The target is a tyrosine-type recombinase/integrase from unclassified Gilliamella; the sequence shown may be one domain of it.

Target sequence: MPKIIKRLTDNQIKYSRAKDKNLYLRDGNGLVLIVRKNNIKNWAFKYTSPITNRENSMSLGSYPSVSLDEARSKRDEYIKLLKQKIDPQIYRNSEQQKQLDKQRTTFKYVMNEWYNSSYCKKLKPRTLLKKRQSLEKHIVPFIGNVPIQEITPIMVIELLKPLEQKKNSKHYTD

Starting binder, the first template: DDDDDDDEGAWTEEEIVRIYRAFARIFADDGDEWDDEDFEALAEFFYRILRRLGRFRSLEEYIRLFRRARR

Computed backbone of the complex, before any changes:
Amino acid sequence: MPKIIKRLTDNQIKYSRAKDKNLYLRDGNGLVLIVRKNNIKNWAFKYTSPITNRENSMSLGSYPSVSLDEARSKRDEYIKLLKQKIDPQIYRNSEQQKQLDKQRTTFKYVMNEWYNSSYCKKLKPRTLLKKRQSLEKHIVPFIGNVPIQEITPIMVIELLKPLEQKKNSKHYTD
Amino acid sequence: DDDDDDDEGAWTEEEIVRIYRAFARIFADDGDEWDDEDFEALAEFFYRILRRLGRFRSLEEYIRLFRRARR
């Protein structure tokens, strides 16, 4: 026999206050707002893990930074993952790690990774030092802290143009 | 099949070669002789960057591309 769960309204969320105990306001389909003391309100998604077969609870963020509509959208996305036998917590952890890797992967990071590569170990130490010094002098000050995903060919071409022009017109002492 | 069009901001082969040539010239301009190991190390540098930007080419494919571009 189906149990009817009234969906939350913005007014219910805005004006709910916890006194002695946490309040649990349910929107249905696993979405819950946890109302704590000091007007702290956190979204949670409750589900059964398809891997462990145990109940799990995921935080979806804080109200009002995460709106009711945003929380519903996140819940609906995670329900789709559950239908595919994918644990939403594991999925989100993986996506967060990918984003952290992208944001931390700058030009300078890749350059340093390259210095330690087996291909650079084959170079003469003096040659490798010269290449590192040239990169540190001409390239790193301009794009060293730029995430790789934001570096475009046009940025690099324009960066290199003055260096090429200066070399082409270098015969001022000769 | 058309899902491969998401690379519109990706580096084209022509752009990759142009930038490789500029790097090779800048690094070699002090009269230093570059051997094959120098060019392979530079190619591997580009491989590390470009694999993070889009569709993967192998390091061997970049080495062949850049050897052709040395001329």

Every structure and every binding outcome below is computed, by modelling the interface and judging the model, and none is measured.

## D32G, E44S, R48P, R52F

In the template, the binder's Asp32 pairs its charge with the target's Lys130, and Glu44 packs against Tyr119. Arg48 and Arg52, both on the binder's second helix, each form a salt bridge with the target's Glu113. Arg48 also lies on Trp114, while Arg52 reaches Thr105 and Val110 and bonds through its backbone to Gln149. How does the mutant with all four replacements stack up against the template on binding?

Far behind it, by prediction, so the template stays. The model gives no dependable placement, so no new contacts can be read. One plausible culprit is Pro48, since proline disrupts a helix, but the four replacements are not separated.

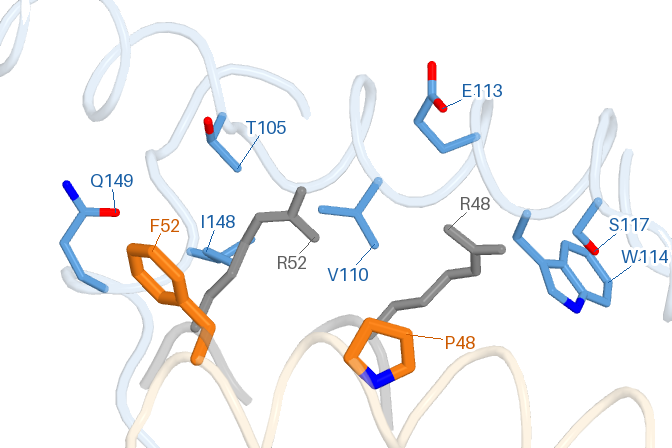
Close-up of R52F and R48P, old side chains gray, new ones orange and target residues blue, including Glu113, Trp114 and Ile148. Each close-up shows one of several predicted models, with close polar atoms joined by dashes; the description keeps to bonds found in a majority of the models.

## D29Y, W34V, E44Y

The binder's Asp29 has no lasting contact with the target, and Trp34 only grazes Lys131. Glu44, on the second helix, packs against the target's Tyr119. Is this trio of replacements likely to strengthen binding?

No, it probably weakens it, and the template is kept. Tyr29 does find the target's His138 and Lys167, and Tyr44 still meets Tyr119, but Val34 touches nothing lasting. Elsewhere, the binder's Arg48 loses Trp114 and Arg52 loses Val110. Those losses may outweigh the gain at position 29.

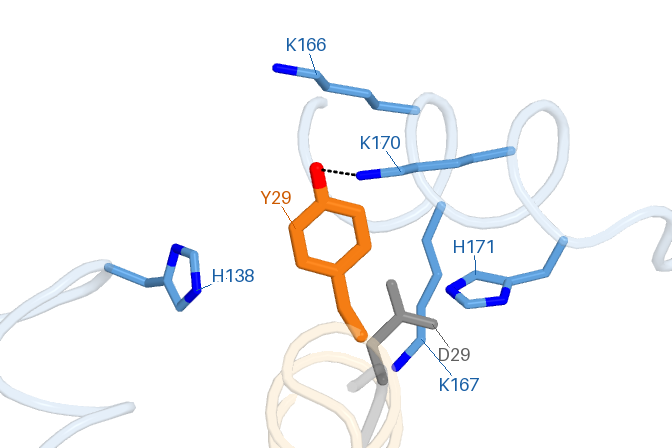
Close-up of D29Y, with the old binder laid onto the new pose and the target's His138, Lys167 and His171 among the residues drawn.

## R25K, E37N, E44M

On the binder's first helix, Arg25 forms a salt bridge with the target's Glu164. On the second, Glu37 packs on Lys122 and Glu44 on Tyr119. In which direction do these replacements push binding?

Downward, according to the prediction, and the template stands. Asn37 and Met44 keep their predecessors' partners, but Lys25 loses Glu164 and makes only slight contact with the target's Lys167 and Asn168. Lysine beside lysine puts like charges together, which may be part of the cost.

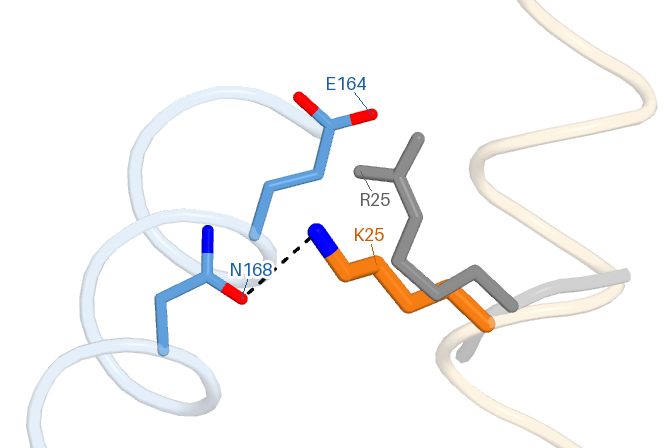
Close-up of R25K with the target's Glu164 and Asn168.

## A22N, F45W, L59F

The binder's Ala22 sits on the first helix against the target's Leu160 and Glu164. Phe45, on the second helix, packs among Phe107, Val110, Met111 and Trp114, and Leu59, on the third, rests on Tyr119. Is this mutant predicted to strengthen or weaken binding to the target?

Predicted to weaken it, by a wide margin; the template remains. No trustworthy pose emerges, so the new contacts are unknown. Asparagine is polar where alanine met a largely nonpolar surface, and tryptophan is bulkier than phenylalanine. Either could contribute, and nothing here tells them apart.

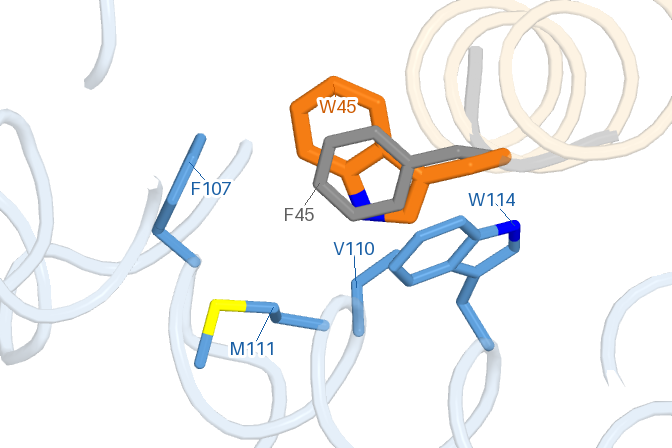
Close-up of F45W with the target's Phe107, Val110, Met111 and Trp114.

## R18L, D32E, I49F

The binder's Arg18 packs on the target's Ile157, Asp32 forms a salt bridge with Lys130, and Ile49 packs on Phe107 and Ile148. Judge the mutant carrying all three replacements: does binding to the target drop?

Yes, it is predicted to drop, and the template is unchanged. Leu18 keeps Ile157, but Glu32 only skims Thr127 and Lys130. Phe49 holds Ile148 and adds Ile151 while giving up Phe107. The binder's Ala41 also loses Tyr119, and Arg52 loses Val110. The larger ring at position 49 may disturb its neighbors.

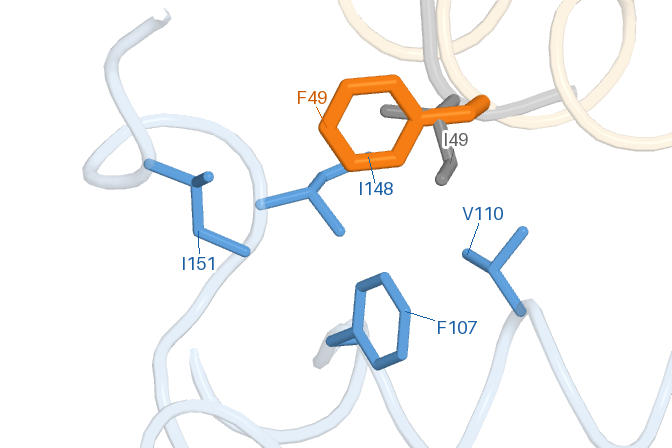
Close-up of I49F with the target's Phe107, Val110, Ile148 and Ile151.

## I19V, I26L, E40L

Two of these positions lie on the binder's first helix: Ile19 packs on the target's Pro153, Val156 and Ile157, and Ile26 on Leu160 and Leu163. Glu40, on the second helix, packs on Tyr119. How do the replacements look for binding?

Promising: predicted binding improves, and this mutant becomes the template. Val19 and Leu40 keep the same partners. Leu26 keeps both leucines and adds the target's Ser134, His138 and Ile139. Leucine is as greasy as isoleucine but branches differently, which may suit this pocket better, though the three replacements were made together.

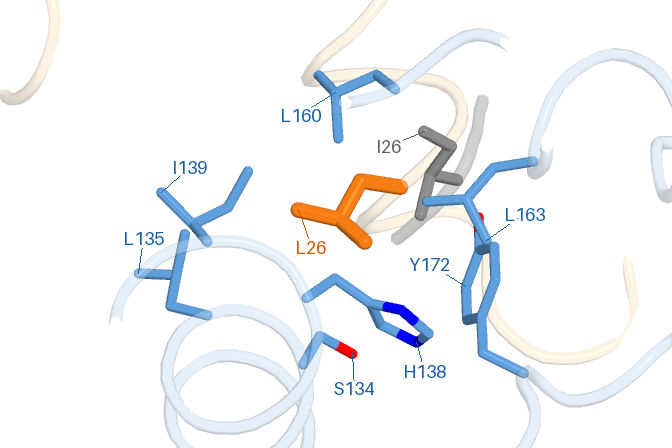
Close-up of I26L with target residues including Ser134, His138, Ile139, Leu160 and Leu163.

## W11V, A22F, E44F

In the new template, the binder's Trp11 packs on the target's Ile151, Thr152 and Pro153, and its side chain bonds to the backbone of Ile151. Ala22 packs on Leu160, and Glu44 on Tyr119. How does this mutant stack up against the template?

It is predicted to fall far behind, so the template holds. The model offers no reliable arrangement to inspect. Valine is much smaller than tryptophan and cannot form its side-chain hydrogen bond, a likely loss at position 11, although the other two replacements may matter as much.

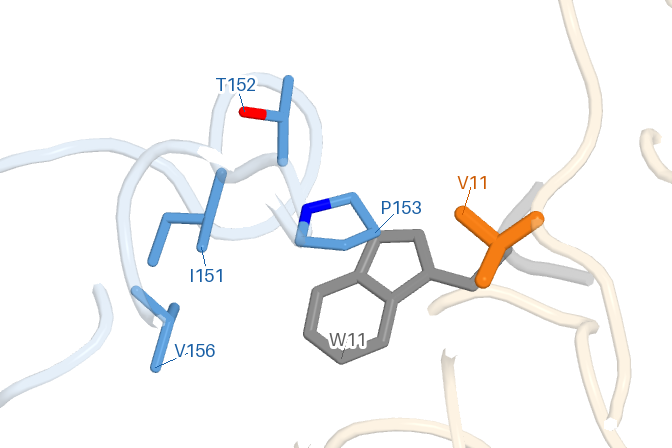
Close-up of W11V, with the variant laid onto the earlier design's pose, beside the target's Ile151, Thr152, Pro153 and Val156.

## F23H, F45L, R52F, L53K

The binder's Phe23 packs on the target's Phe107, Leu135, Val156 and Leu160, while Phe45 packs on Phe107, Val110, Met111 and Trp114. Arg52 pairs with Glu113 and touches Val110 and Ile148; Leu53 packs on Ile148 and Gln149. Is this set of replacements likely to strengthen binding?

No, it probably weakens it severely, and the template stays. His23 only brushes Leu135, Ile139 and Leu160, Leu45 keeps Trp114 alone, and Phe52 finds no stable partner. Lys53 does bond to the backbone of Gln149. Histidine is more polar than phenylalanine, a likely poor match for the greasy surface around position 23.

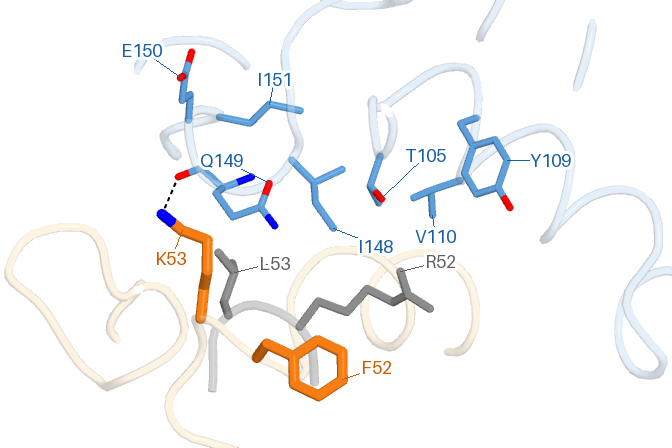
Close-up of R52F and L53K with target residues including Tyr109, Val110, Ile148 and Gln149.

## W11L, A22F, D30W, R52I

The binder's Trp11 again covers the target's Ile151, Thr152 and Pro153, and Ala22 packs on Leu160. Asp30 merely approaches Lys170, while Arg52 pairs with Glu113 and packs on Val110 and Ile148. In which direction do these replacements push binding?

Steeply downward, by prediction; the template is retained. Again there is no pose firm enough to interpret. Phenylalanine is far bulkier than alanine, so crowding at position 22 is a reasonable suspicion, but not an isolated cause.

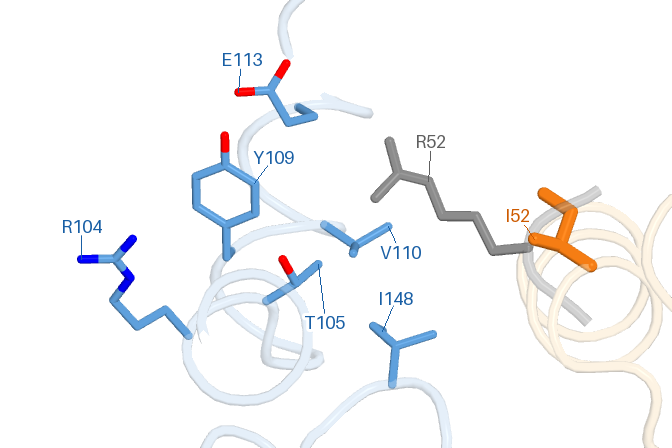
Close-up of R52I with target residues including Thr105, Val110, Glu113 and Ile148.

## E44S, R48F, R52F, L53R

All four positions lie on the binder's second helix. Glu44 packs on the target's Tyr119. Arg48 and Arg52 both pair with Glu113, with Arg48 also on Trp114 and Arg52 on Val110 and Ile148. Leu53 packs on Ile148 and Gln149. Is this mutant predicted to strengthen or weaken binding?

Predicted to strengthen it, and it becomes the template. Phe48 packs on the target's Glu113, Trp114, Ser117 and Tyr119; Phe52 packs on Thr105, Tyr109, Val110 and Glu113. Ser44 bonds to Trp114, and the side chain of Arg53 bonds to the backbone of Ile148, Gln149 and Ile151. Both salt bridges are gone, so aromatic packing may repay their loss here, with Arg53 possibly helping.

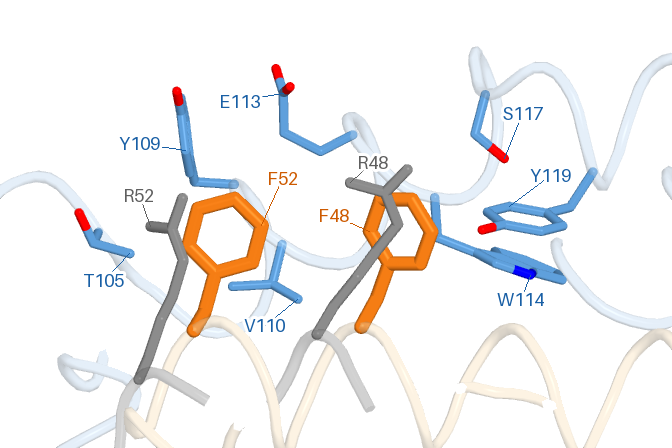
Close-up of R52F and R48F with target residues including Tyr109, Val110, Glu113, Trp114 and Tyr119.

## E15A, L26V, I49V

The binder's Glu15 packs on the target's Pro153, Leu26 on Ser134, His138 and Ile139, and Ile49 on Ile148. Judge this mutant: does binding to the target drop?

Yes, it is predicted to drop, and the template stays. Ala15 and Val49 hold their old partners. Val26 gives up Ser134, His138 and Ile139 for Leu160, Leu163 and Glu164, with a backbone bond to Lys167. The binder's Phe23 also loses Phe107 and Leu135. Valine's shorter side chain may fill the pocket at position 26 less well.

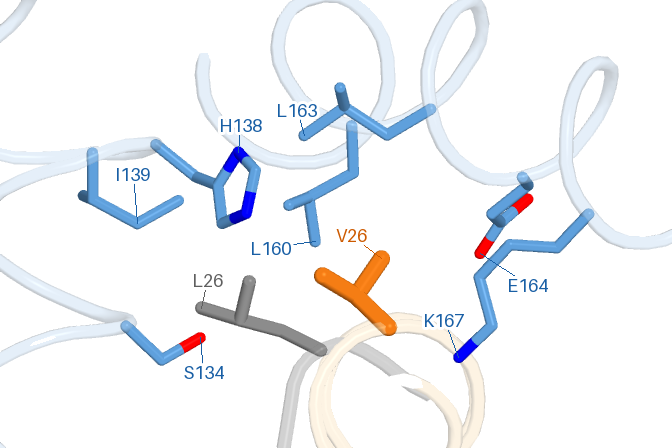
Close-up of L26V with target residues including Ser134, His138, Ile139, Leu160 and Leu163.

## I49Y, R53E, L59D

The binder's Ile49 packs on the target's Ile148. Arg53 also packs there, and its side chain bonds to the backbone of Ile148, Gln149 and Ile151. Leu59, on the third helix, packs on Tyr119. How do these replacements look for binding?

Poor; predicted binding deteriorates sharply, and the template is kept. Tyr49 adds Phe107, but Glu53 retains only the packing on Ile148, and Asp59 touches nothing lasting. A charged aspartate is a weak substitute for greasy leucine beside an aromatic ring, which may explain part of the fall.

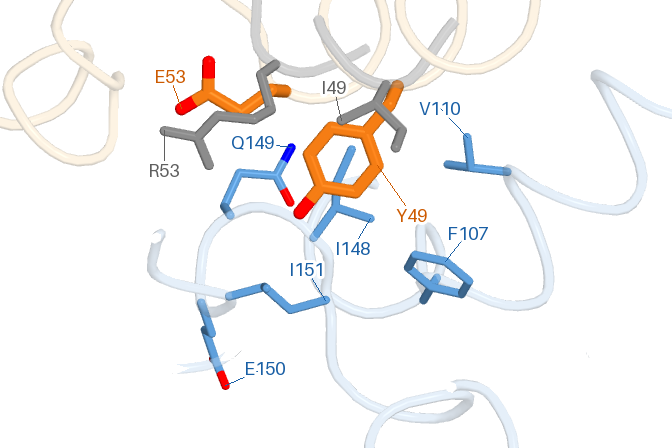
Close-up of R53E and I49Y with target residues including Phe107, Ile148, Gln149 and Ile151.

## R25L, W34I, F46I

The binder's Arg25 packs on the target's Glu164 and forms a salt bridge with it. Trp34, in a loop, and Phe46, on the second helix, have no lasting contact with the target. How does this mutant stack up against the template?

Ahead of it, by prediction, so it becomes the template. Leu25 still packs on Glu164 and gains a backbone bond to Lys167; Ile34 and Ile46 remain without contacts. Elsewhere, the binder's Asp29 now pairs with Lys131 and Phe27 packs on Trp114. The contacts do not show which replacement is responsible.

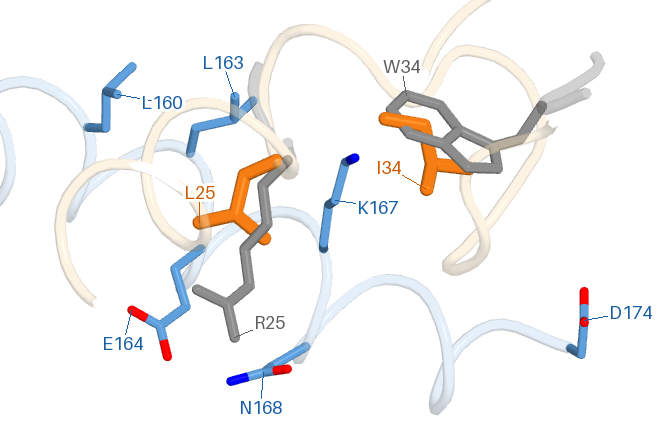
Close-up of R25L and W34I with target residues including Leu160, Leu163, Glu164 and Lys167.

## F23W, F45L, I49L

The binder's Phe23 packs on the target's Phe107, Leu135, Ile139, Val156 and Leu160. Phe45 packs on Phe107, Met111, Trp114 and Leu135, and Ile49 on Ile148. Are these replacements likely to strengthen binding?

No, they probably weaken it, and the template remains. Trp23 keeps every partner of Phe23. Leu45, however, loses Phe107 and Met111, and Leu49 trades Ile148 for Phe107. The binder's Ala22 also loses Ile157 and Leu160. Leucine lacks phenylalanine's broad ring, a likely handicap at position 45.

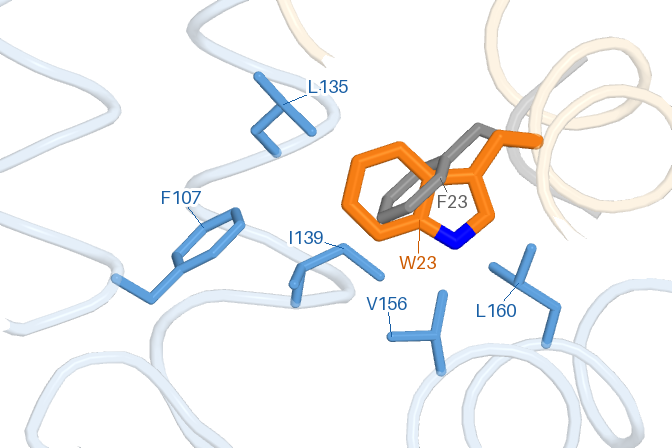
Close-up of F23W with the target's Phe107, Leu135, Ile139, Val156 and Leu160.

## V19Q, S44R, F52L

The binder's Val19 packs on the target's Pro153. Ser44 bonds to Trp114 and packs on Tyr119. Phe52 packs on Thr105, Tyr109, Val110 and Glu113, with a backbone bond to Gln149. In which direction do these replacements push binding?

Strongly downward, the prediction says, and the template stays. The modelled complex is too uncertain to show what the new side chains touch. Leucine offers less surface than phenylalanine, which may hurt at position 52, but polar Gln19 and bulky, charged Arg44 are equally open to suspicion.

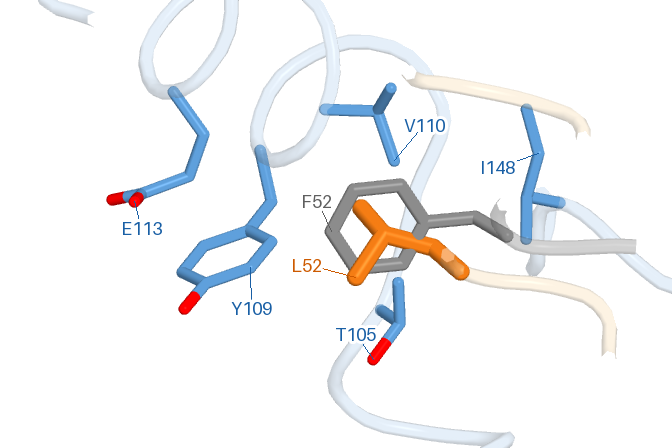
Close-up of F52L with the target's Thr105, Tyr109, Val110, Glu113 and Ile148.

## L26R, D38Q, R53N

The binder's Leu26 packs among the target's Ser134, Leu135, His138, Leu160 and Leu163. Asp38 forms a salt bridge with Lys131, and Arg53 bonds to the backbone of Ile148, Gln149 and Ile151. Is this mutant predicted to strengthen or weaken binding?

Predicted to weaken it greatly; the template is unchanged. The binder's position cannot be modelled with any assurance. Placing a charged arginine among leucines is probably costly, though the lost charge at position 38 and the shorter side chain at 53 could also contribute.

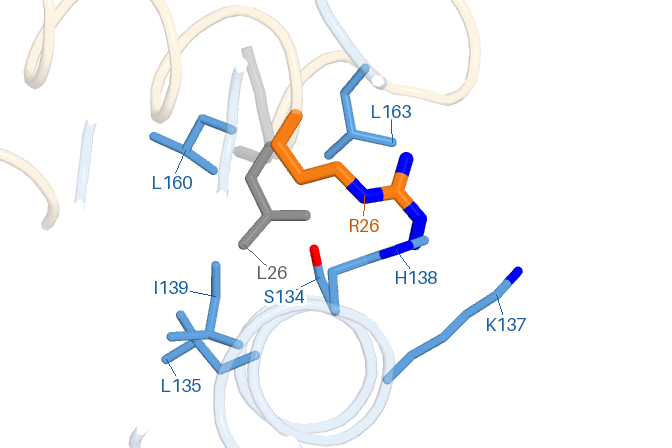
Close-up of L26R with target residues including Ser134, Leu135, His138, Leu160 and Leu163.

## L25I, D32G, F48I

The binder's Leu25 packs on the target's Glu164 and bonds through its backbone to Lys167. Asp32 scarcely meets His171, and Phe48 packs on Glu113, Trp114, Ser117 and Tyr119. Judge this mutant: does binding to the target drop?

No, it is predicted to hold steady, with no gain to carry forward, so the template stays. Ile25 packs on Leu163, Glu164 and Lys167, Gly32 touches nothing lasting, and Ile48 keeps Trp114 and Tyr119. Ile48 is still nonpolar, which may be enough to preserve much of the packing there.

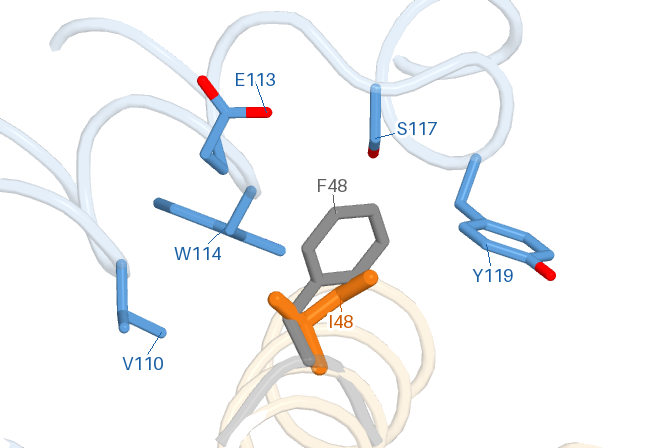
Close-up of F48I with the target's Val110, Glu113, Trp114, Ser117 and Tyr119.

## The design that remains

The best design is the mutant that introduced R25L, W34I and F46I, built on the two earlier improvements. Its binding is predicted to be far stronger than the starting binder's.

Final binder: DDDDDDDEGAWTEEEIVRVYRAFALLFADDGDEIDDEDFLALASFIYFILRFRGRFRSLEEYIRLFRRARR

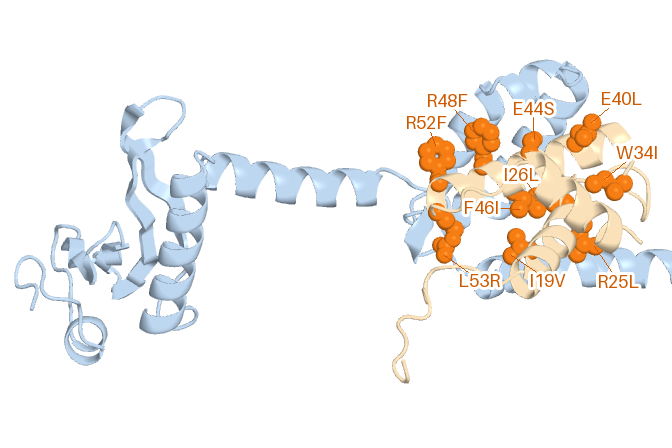
The whole final complex, with the target pale blue, the binder pale orange and the side chains that differ from the start as orange spheres.

## What this target wants from a binder

The predictions favor a greasy first helix. Phe23 and Leu26 sit against a nonpolar patch that includes the target's Leu135 and Leu160; histidine or tryptophan at 23, and valine or arginine at 26, appear only in weaker mutants. Small Ala22 and compact Val19 suit the same face. At position 25, leucine or isoleucine looks acceptable, and a salt bridge to Glu164 does not seem essential.

On the second helix, the predictions favor Phe45, Phe48 and Phe52 around Val110 and Trp114, with isoleucine tolerated at 48. Phe52 also occurs in two failed combinations, so its benefit depends on its company. Arg53 suits the exposed backbone near Gln149, Asp38 suits Lys131, and Ile49 outlasts every alternative tried.

At the edges, Trp11 and Leu59 look worth keeping. The features to avoid are proline within the second helix, bulk at position 22, and charge or strong polarity facing the greasy patches. Most replacements were tested in groups, so these are leanings, not isolated effects.